The starting design was an antibody Fv set against the helices and neighboring strands of a bacterial acylphosphatase.

Target: MTIIRVHLQIAGRVQGVGYRAFTHQQAQLQGLSGYVRNLADGRVEAVAEGSENAIEALIRACRRGPQLARVDQVQLRLLDATGEFSDFLIRR

Starting design: VH: QVQLQQSGPRLVRPSQTLSLTCAISGDSISRSGAYWSWIRQSPSRGLEWLGRTLVLSGPINKYAVSVESRITVNPDTSRNQFTLQLNSVTPEDTALYYCARIPFEGLPDDNFNYWGQGTLVTVSS VL: QSALTQPASVSGSPGQSITISCTGTSSDFGEYGDVHWYQQHPDKAPKVLLYEDSKRPSGVSSRFSGSKSGNTASLTISGLQAEDQADYHCQSYDSNSRWVFGGGTKLTVL

Predicted structure:
Amino acid sequence: MTIIRVHLQIAGRVQGVGYRAFTHQQAQLQGLSGYVRNLADGRVEAVAEGSENAIEALIRACRRGPQLARVDQVQLRLLDATGEFSDFLIRR
Amino acid sequence: QVQLQQSGPRLVRPSQTLSLTCAISGDSISRSGAYWSWIRQSPSRGLEWLGRTLVLSGPINKYAVSVESRITVNPDTSRNQFTLQLNSVTPEDTALYYCARIPFEGLPDDNFNYWGQGTLVTVSS
Amino acid sequence: QSALTQPASVSGSPGQSITISCTGTSSDFGEYGDVHWYQQHPDKAPKVLLYEDSKRPSGVSSRFSGSKSGNTASLTISGLQAEDQADYHCQSYDSNSRWVFGGGTKLTVL
């Protein structure tokens, strides 16, 4: 099973709408490790590692977001995993 | 400017292997966030996604269930190209074959307009 | 055989509106939900017309709109023009993120 990494930067009305909690829940359901955090410019950043299917599911969930969010843009990069994460955390 | 140029035979006999090449210019096959894909089209079945490769440190491939026992998609990073090999072809494999660069993220500004010119392959004895 | 069902053909007169349906099974349309639409003119590769059910790429006329409810997506073309005569394909994903296409719909502008 090949493990990959995604780095996401999400723009729109995505802070203060439960986005990080939503992302954490989706990552847990898919067995992903990594983190999600708010950026000072109003975007959300997520980094996740896991199987390709799990990463694809997370990305689709992040493009929808929770009901109160408006997701305008998702920038992503697919990368080789480093294995540095043991859990998926919400960060400051 | 991304361009995809296809090459390969247009006539293949039943039971043989269909082999097509897609050469990439204006981008790198190792570009993060791109799926280098093969799609075919026939009057009877319409568009069919066949499979793709994602190239990170090595290839990560996914194939359509209908052909997964017969298909291989191979990237060649040194030549900046990727190939389709479809084994044990039958006349049902007669189709117009496209290669395509399909972004993982699905955003529209660069996403779905990078297709090869198409290669009509006939499988016939 | 396509996993997504589209009508084989539809027709309309200039200025009219038409709707093309795309119906999947619940497992194929599932929680991923995203349906993309492609327009294909003769002898050309398909081009994205709508993505993520209803979003339009830059340069696509607002005459093209999309919606999805349950297991059925719809593409609506208002104000039909001769240039709209083309094949239209819907595309979504199975549970393993493989692409699945509809069978395609030939639109004839009368």

Residues are numbered sequentially along each chain, not by an antibody scheme. All structures and binding effects here are model predictions, so experiments might show something different.

Heavy-chain Phe104 of CDR-H3 lay on a largely hydrophobic patch formed by target Ile55, Glu56, Ile59, Leu76 and Leu78. Heavy-chain Tyr35, Arg52 and Lys62 engaged the acidic pair of target Glu52 and Glu56, while CDR-H2 covered target Leu78 and Asp80. The light chain reached target Glu56, Arg60 and Arg63. This design was the first template, meaning the best design so far, from which each mutant was made and against which it was judged.

## Mutant 1

Heavy-chain Ile60→His/Phe104→Gln came with light-chain Tyr93→Trp. The isoleucine had touched target Thr2, the phenylalanine the hydrophobic patch, and the tyrosine target Arg60. When these replacements were modeled, the complex was essentially unaffected, and the template stayed.

The glutamine kept only target Leu76, the histidine added target Ile4 and a hydrogen bond to Glu52, and the tryptophan still lay against Arg60. Gains and losses may have canceled.

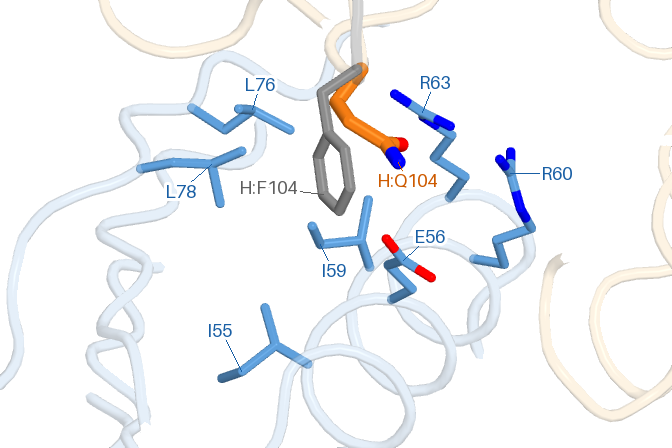
Heavy-chain Phe104→Gln near target Ile55, Ile59, Leu76 and Leu78, with the old side chain gray, the new one orange and target residues blue. Dashes in these pictures mark polar contacts in a single prediction; the description keeps to bonds found in a majority of the models.

## Mutant 2

The replacements were heavy-chain Gly33→Tyr/Arg52→Thr/Leu107→Tyr. The glycine had grazed target Leu76 and Leu78, the arginine had formed salt bridges with Glu52 and Glu56, and the leucine had rested on Arg63. The predicted effect on binding was strongly negative, and the mutant was dropped.

No reliable pose emerged. Losing the salt bridges or crowding the interface with rings could have been responsible, but neither could be checked.

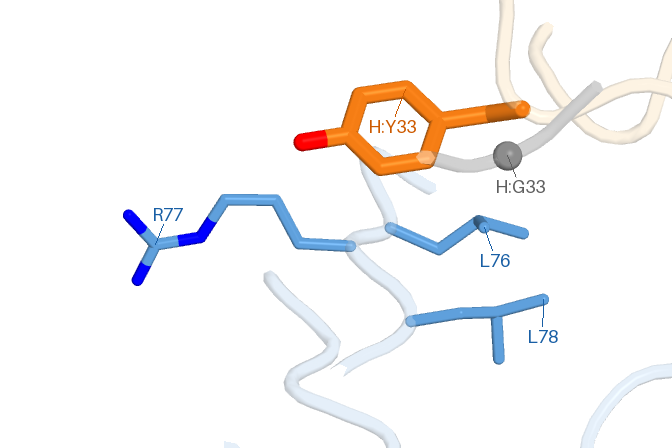
Heavy-chain Gly33→Tyr with target Leu76, Arg77 and Leu78.

## Mutant 3

Heavy-chain Gly33→Lys and light-chain Tyr93→Ile changed the glycine beside target Leu76 and Leu78 and the ring on target Arg60. Modeling suggested that the binder lost affinity, so the template was kept.

The placement was again too uncertain to read contacts from. A long side chain may fit poorly at heavy-chain position 33, though neither mutant tested that alone.

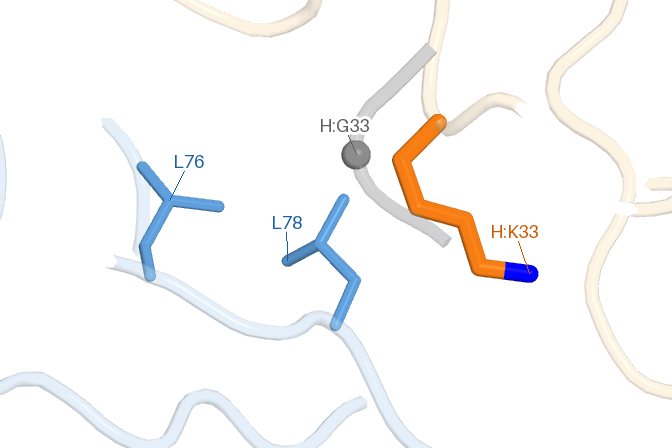
Heavy-chain Gly33→Lys with target Leu76 and Leu78.

## Mutant 4

Heavy-chain Glu105→Gly was paired with light-chain Ser97→Asn. The glutamate had only brushed target Arg63 and Leu76, and the serine had hydrogen-bonded to target Glu56. This mutant was predicted to bind far more tightly and became the template.

The glycine backbone hydrogen-bonded to target Arg63, while the asparagine bonded to target Arg60 and to Asn53, including its backbone. Salt bridges to target Glu56 and a bond to the Leu78 backbone were lost. Glycine plausibly let the loop settle closer, and an amide can both donate and accept hydrogen bonds, but their contributions were not separated.

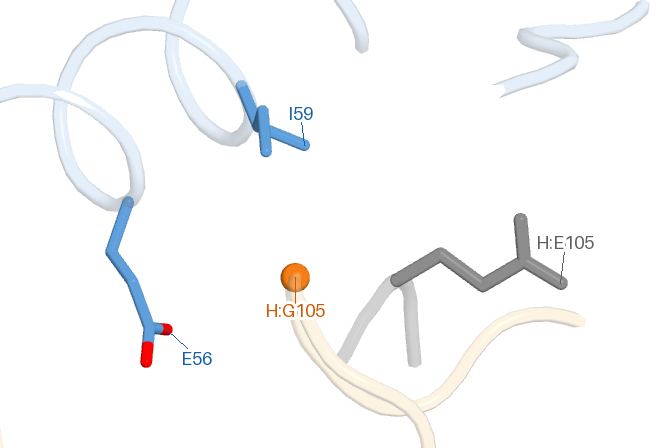
Heavy-chain Glu105→Gly near target Glu56 and Ile59, with the old binder laid onto the new pose.

## Mutant 5

Heavy-chain Gly33→Asn/Leu56→His replaced a glycine that skimmed target Leu78 and a leucine resting on target Ile4 and Leu78. The mutant was a better predicted binder, and both replacements were carried forward.

The asparagine lay against target Leu76 and bonded to its backbone. The histidine covered target Leu78 through Asp80, bonding to the Leu79 backbone and to Asp80, which heavy-chain Ser57 released. Exposed backbone along this target strand seemed to suit polar side chains.

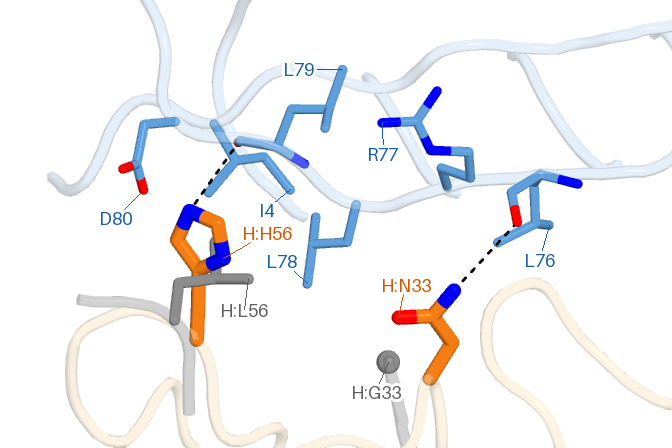
Heavy-chain Gly33→Asn/Leu56→His with target Ile4 and Leu76 through Asp80.

## Mutant 6

Heavy-chain Tyr35→Lys/Gly105→Leu came with light-chain Glu52→Pro. The tyrosine had hydrogen-bonded to the target's acidic pair, the glycine now lay lightly against target Ile59 and Arg63, and the glutamate had leaned on Arg63. In the model, the complex was greatly destabilized, and the template stood.

The lysine formed a salt bridge with target Glu56 and the leucine touched Ile59 and Leu76, but the proline made no lasting contact. The new contacts did not explain so large a loss; leucine or proline may have strained its loop.

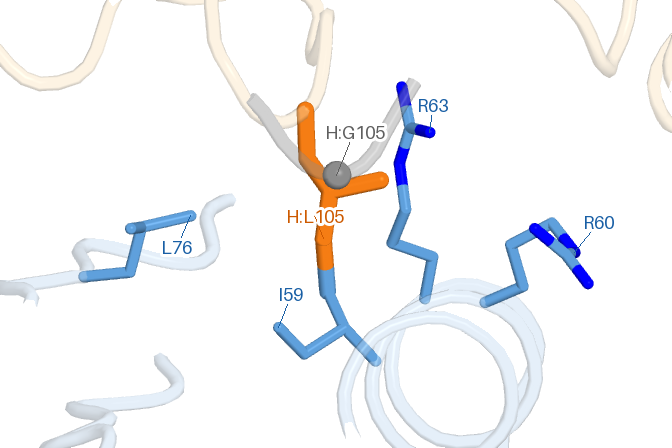
Heavy-chain Gly105→Leu with target Ile59, Arg60, Arg63 and Leu76.

## Mutant 7

Heavy-chain Asn33→Gly and light-chain Asn97→Ser restored two starting residues. The first asparagine had held the target Leu76 backbone, and the second had bonded to target Asn53 and Arg60 while touching Glu56. The computed effect on binding was negative, so both asparagines stayed.

The glycine had no stable contact. The serine still bonded to target Asn53 and Arg60 but missed the Asn53 backbone. Either lost backbone bond could have mattered.

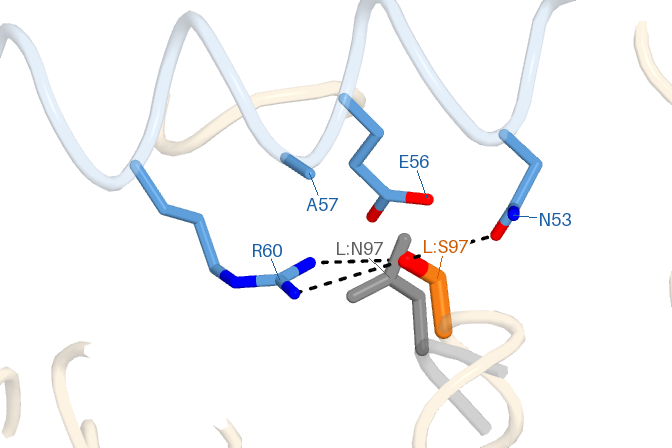
Light-chain Asn97→Ser with target Asn53, Glu56, Ala57 and Arg60.

## Mutant 8

Light-chain Tyr32→Gln/Asn97→Val altered a tyrosine whose backbone bonded to target Arg60, along with the asparagine bridging target Asn53 and Arg60. Modeling indicated a loss of affinity, and the mutant was set aside.

The glutamine only grazed target Arg60 and Arg64. The valine sat against target Asn53 and Glu56, but its side chain cannot hydrogen-bond, probably a handicap on such a polar surface.

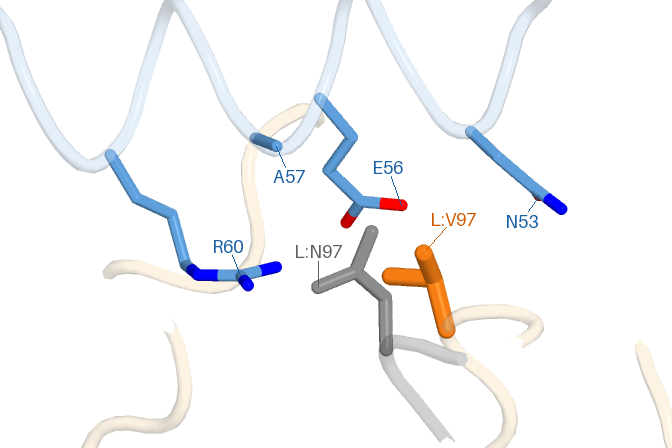
Light-chain Asn97→Val with target Asn53, Glu56, Ala57 and Arg60.

## Mutant 9

Heavy-chain Ile60→Asn accompanied light-chain Asn97→Ile. The old isoleucine had touched target Thr2 and Glu52, and the old asparagine had bridged target Asn53 and Arg60. Predicted binding was far weaker than the template's, and neither replacement was kept.

Heavy-chain Asn60 bonded to target Glu52, which lost its salt bridge with heavy-chain Lys62. Light-chain Ile97, like valine, offered contact without hydrogen bonds, again suggesting a need for polarity there.

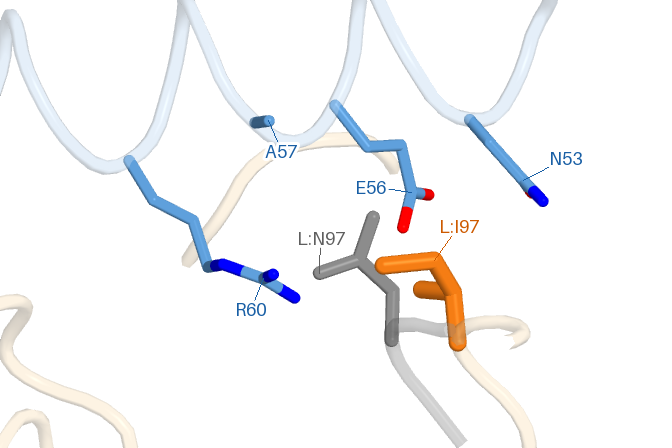
Light-chain Asn97→Ile with target Asn53, Glu56, Ala57 and Arg60.

## Mutant 10

In heavy-chain Ser32→Asn/Asn33→Gly/Phe112→Ser, only the outgoing asparagine had held a steady contact, with target Leu76. The mutant was computed to be a better binder and took over as the template.

Heavy-chain Asn32 lay against target Arg77 and Leu78 and bonded to the Leu78 backbone, perhaps standing in for the amide lost next door. Heavy-chain Phe104 also gained contact with the target's acidic pair. The new serine made no lasting contact, though an indirect effect was possible.

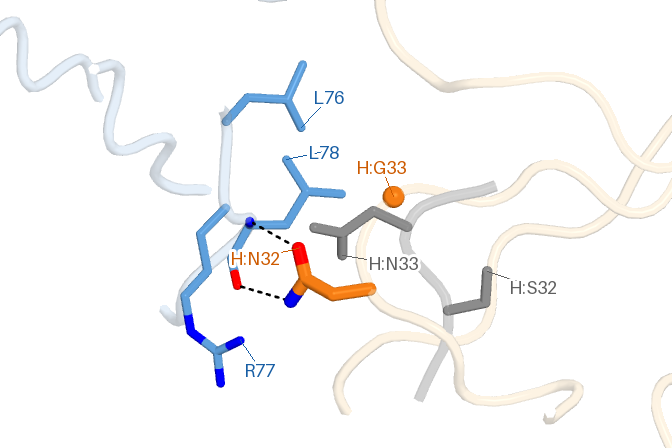
Heavy-chain Ser32→Asn/Asn33→Gly with target Leu76, Arg77 and Leu78.

## Mutant 11

Heavy-chain Tyr35→Thr was combined with light-chain Asn96→Asp. The tyrosine had touched and hydrogen-bonded to target Glu52 and Glu56, while the asparagine had scarcely reached target Asn53. When the pair was modeled, the complex was stabilized, making this the template.

The aspartate bonded to target Asn53. The threonine had no steady contact, but heavy-chain Arg52 and Lys62 regained salt bridges to target Glu56. Removing the ring may have given those charges better access.

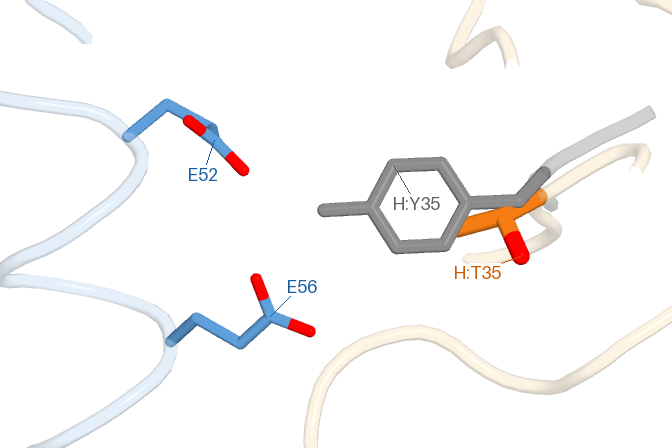
Heavy-chain Tyr35→Thr with target Glu52 and Glu56.

## Mutant 12

Heavy-chain Gly105→Tyr came with light-chain Asp53→Gln. The glycine backbone had bonded to target Arg63, and the aspartate had formed a salt bridge with target Arg64. The predicted effect on binding was negative, leaving the template unchanged.

The tyrosine rested on target Ile59 and Arg63 without the backbone bond, and the glutamine let go of Arg64. Added bulk apparently did not repay the lost polar interactions.

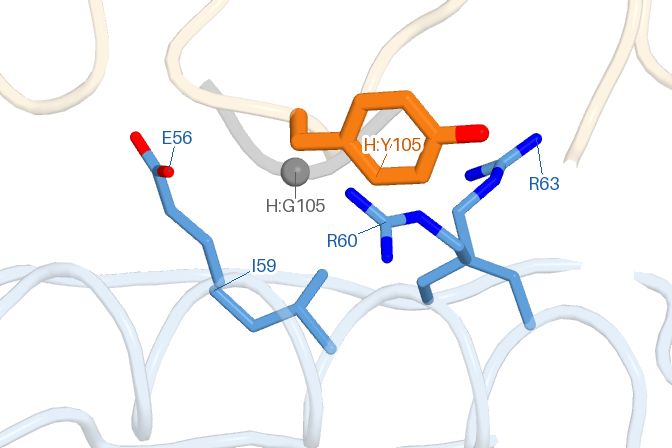
Heavy-chain Gly105→Tyr with target Glu56, Ile59, Arg60 and Arg63.

## Mutant 13

Heavy-chain Asp109→Pro changed a residue with no stable target contact, and light-chain Asp96→Asn changed one bonded to target Asn53. Modeling suggested that the binder retained about the same affinity, and the template stayed.

The proline just brushed target Asp72, and the asparagine kept the Asn53 bond. Charge at light-chain position 96 therefore looked dispensable, hinting that the threonine mattered more in mutant 11.

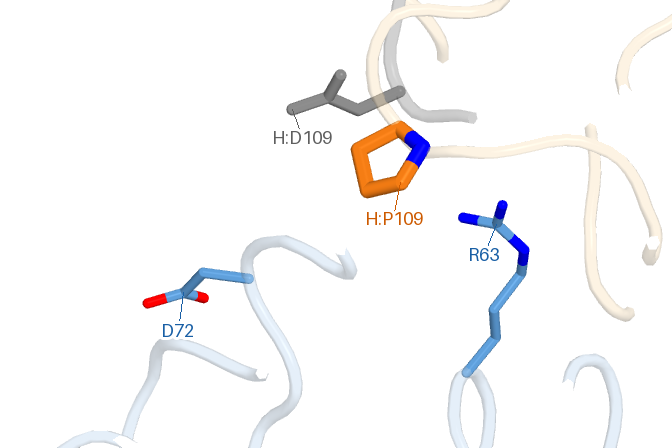
Heavy-chain Asp109→Pro with target Arg63 and Asp72.

## Mutant 14

Heavy-chain Asn32→Tyr was paired with light-chain Glu52→Lys. The asparagine had touched target Arg77 and bonded to the Leu78 backbone, while the glutamate hardly reached target Arg63. The mutant was expected to bind less tightly and was not kept.

The tyrosine retained only target Arg77, and the lysine grazed target Arg64. Losing the hold on Leu78 was a likely cause, though the added positive charge could also have contributed.

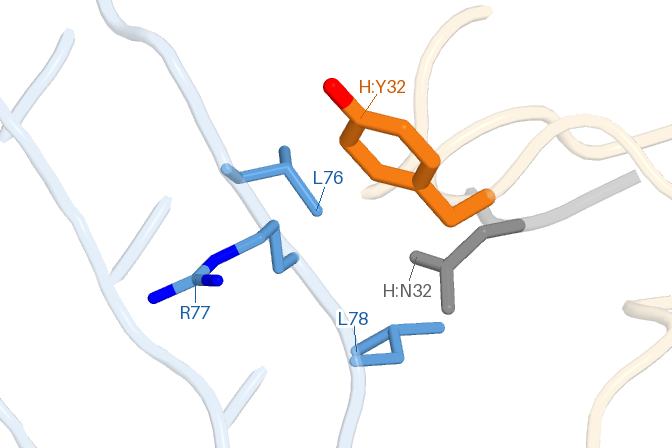
Heavy-chain Asn32→Tyr with target Leu76, Arg77 and Leu78.

## Mutant 15

Light-chain Glu52→Arg/Tyr93→Asp replaced the glutamate near target Arg63 and the ring on target Arg60. The mutant was predicted to be about as good a binder as the template, which was retained.

The aspartate formed a salt bridge with target Arg60, while the arginine pressed against the like-charged target Arg63. Attraction and repulsion may have balanced.

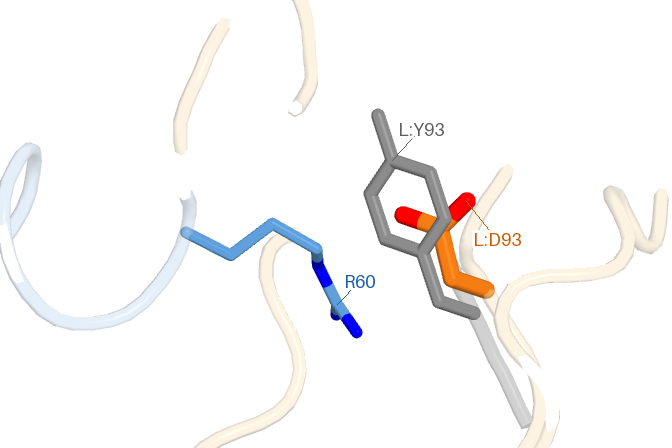
Light-chain Tyr93→Asp with target Arg60.

## What the predictions favored

The best design was mutant 11, predicted to bind far better than the start. It carried heavy-chain Ser32→Asn/Tyr35→Thr/Leu56→His/Glu105→Gly/Phe112→Ser and light-chain Asn96→Asp/Ser97→Asn, and its modeled interface was a confident one.

Final design: VH: QVQLQQSGPRLVRPSQTLSLTCAISGDSISRNGATWSWIRQSPSRGLEWLGRTLVHSGPINKYAVSVESRITVNPDTSRNQFTLQLNSVTPEDTALYYCARIPFGGLPDDNSNYWGQGTLVTVSS VL: QSALTQPASVSGSPGQSITISCTGTSSDFGEYGDVHWYQQHPDKAPKVLLYEDSKRPSGVSSRFSGSKSGNTASLTISGLQAEDQADYHCQSYDSDNRWVFGGGTKLTVL

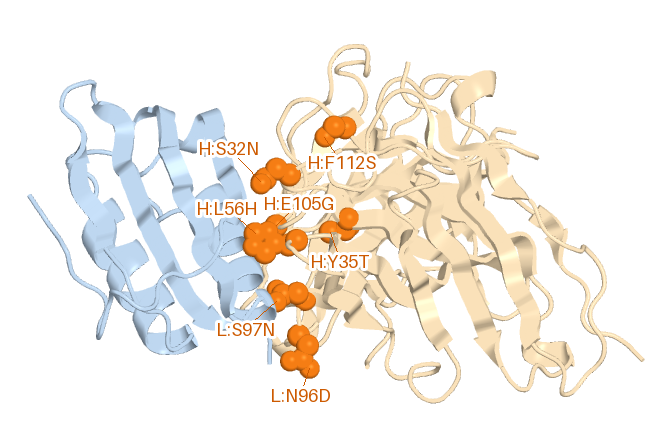
The final complex, with the target pale blue, the binder pale orange and side chains that differ from the start as orange spheres.

Because replacements always came in groups, preferences at single positions remain inferences. The predictions favored a hydrophobic center ringed by polar contacts. Heavy-chain Phe104 covered target Ile55, Ile59 and Leu78, although glutamine was tolerated there in one combination. Heavy-chain Asn32 and His56 supplied hydrogen bonds to the backbone of target Leu78 and Leu79.

On the helices, the favored design matched charges, with heavy-chain Arg52 and Lys62 facing target Glu52 and Glu56, and light-chain Asp34 and Asp53 facing target Arg64. It also had a small residue at heavy-chain position 35, heavy-chain Gly105 offering its backbone to target Arg63, and the amide of light-chain Asn97 between target Asn53 and Arg60.

The predictions disfavored combinations with bulky side chains at heavy-chain positions 32, 33 or 105, hydrophobic ones at light-chain position 97, or neutral replacements for heavy-chain Arg52 or light-chain Asp53.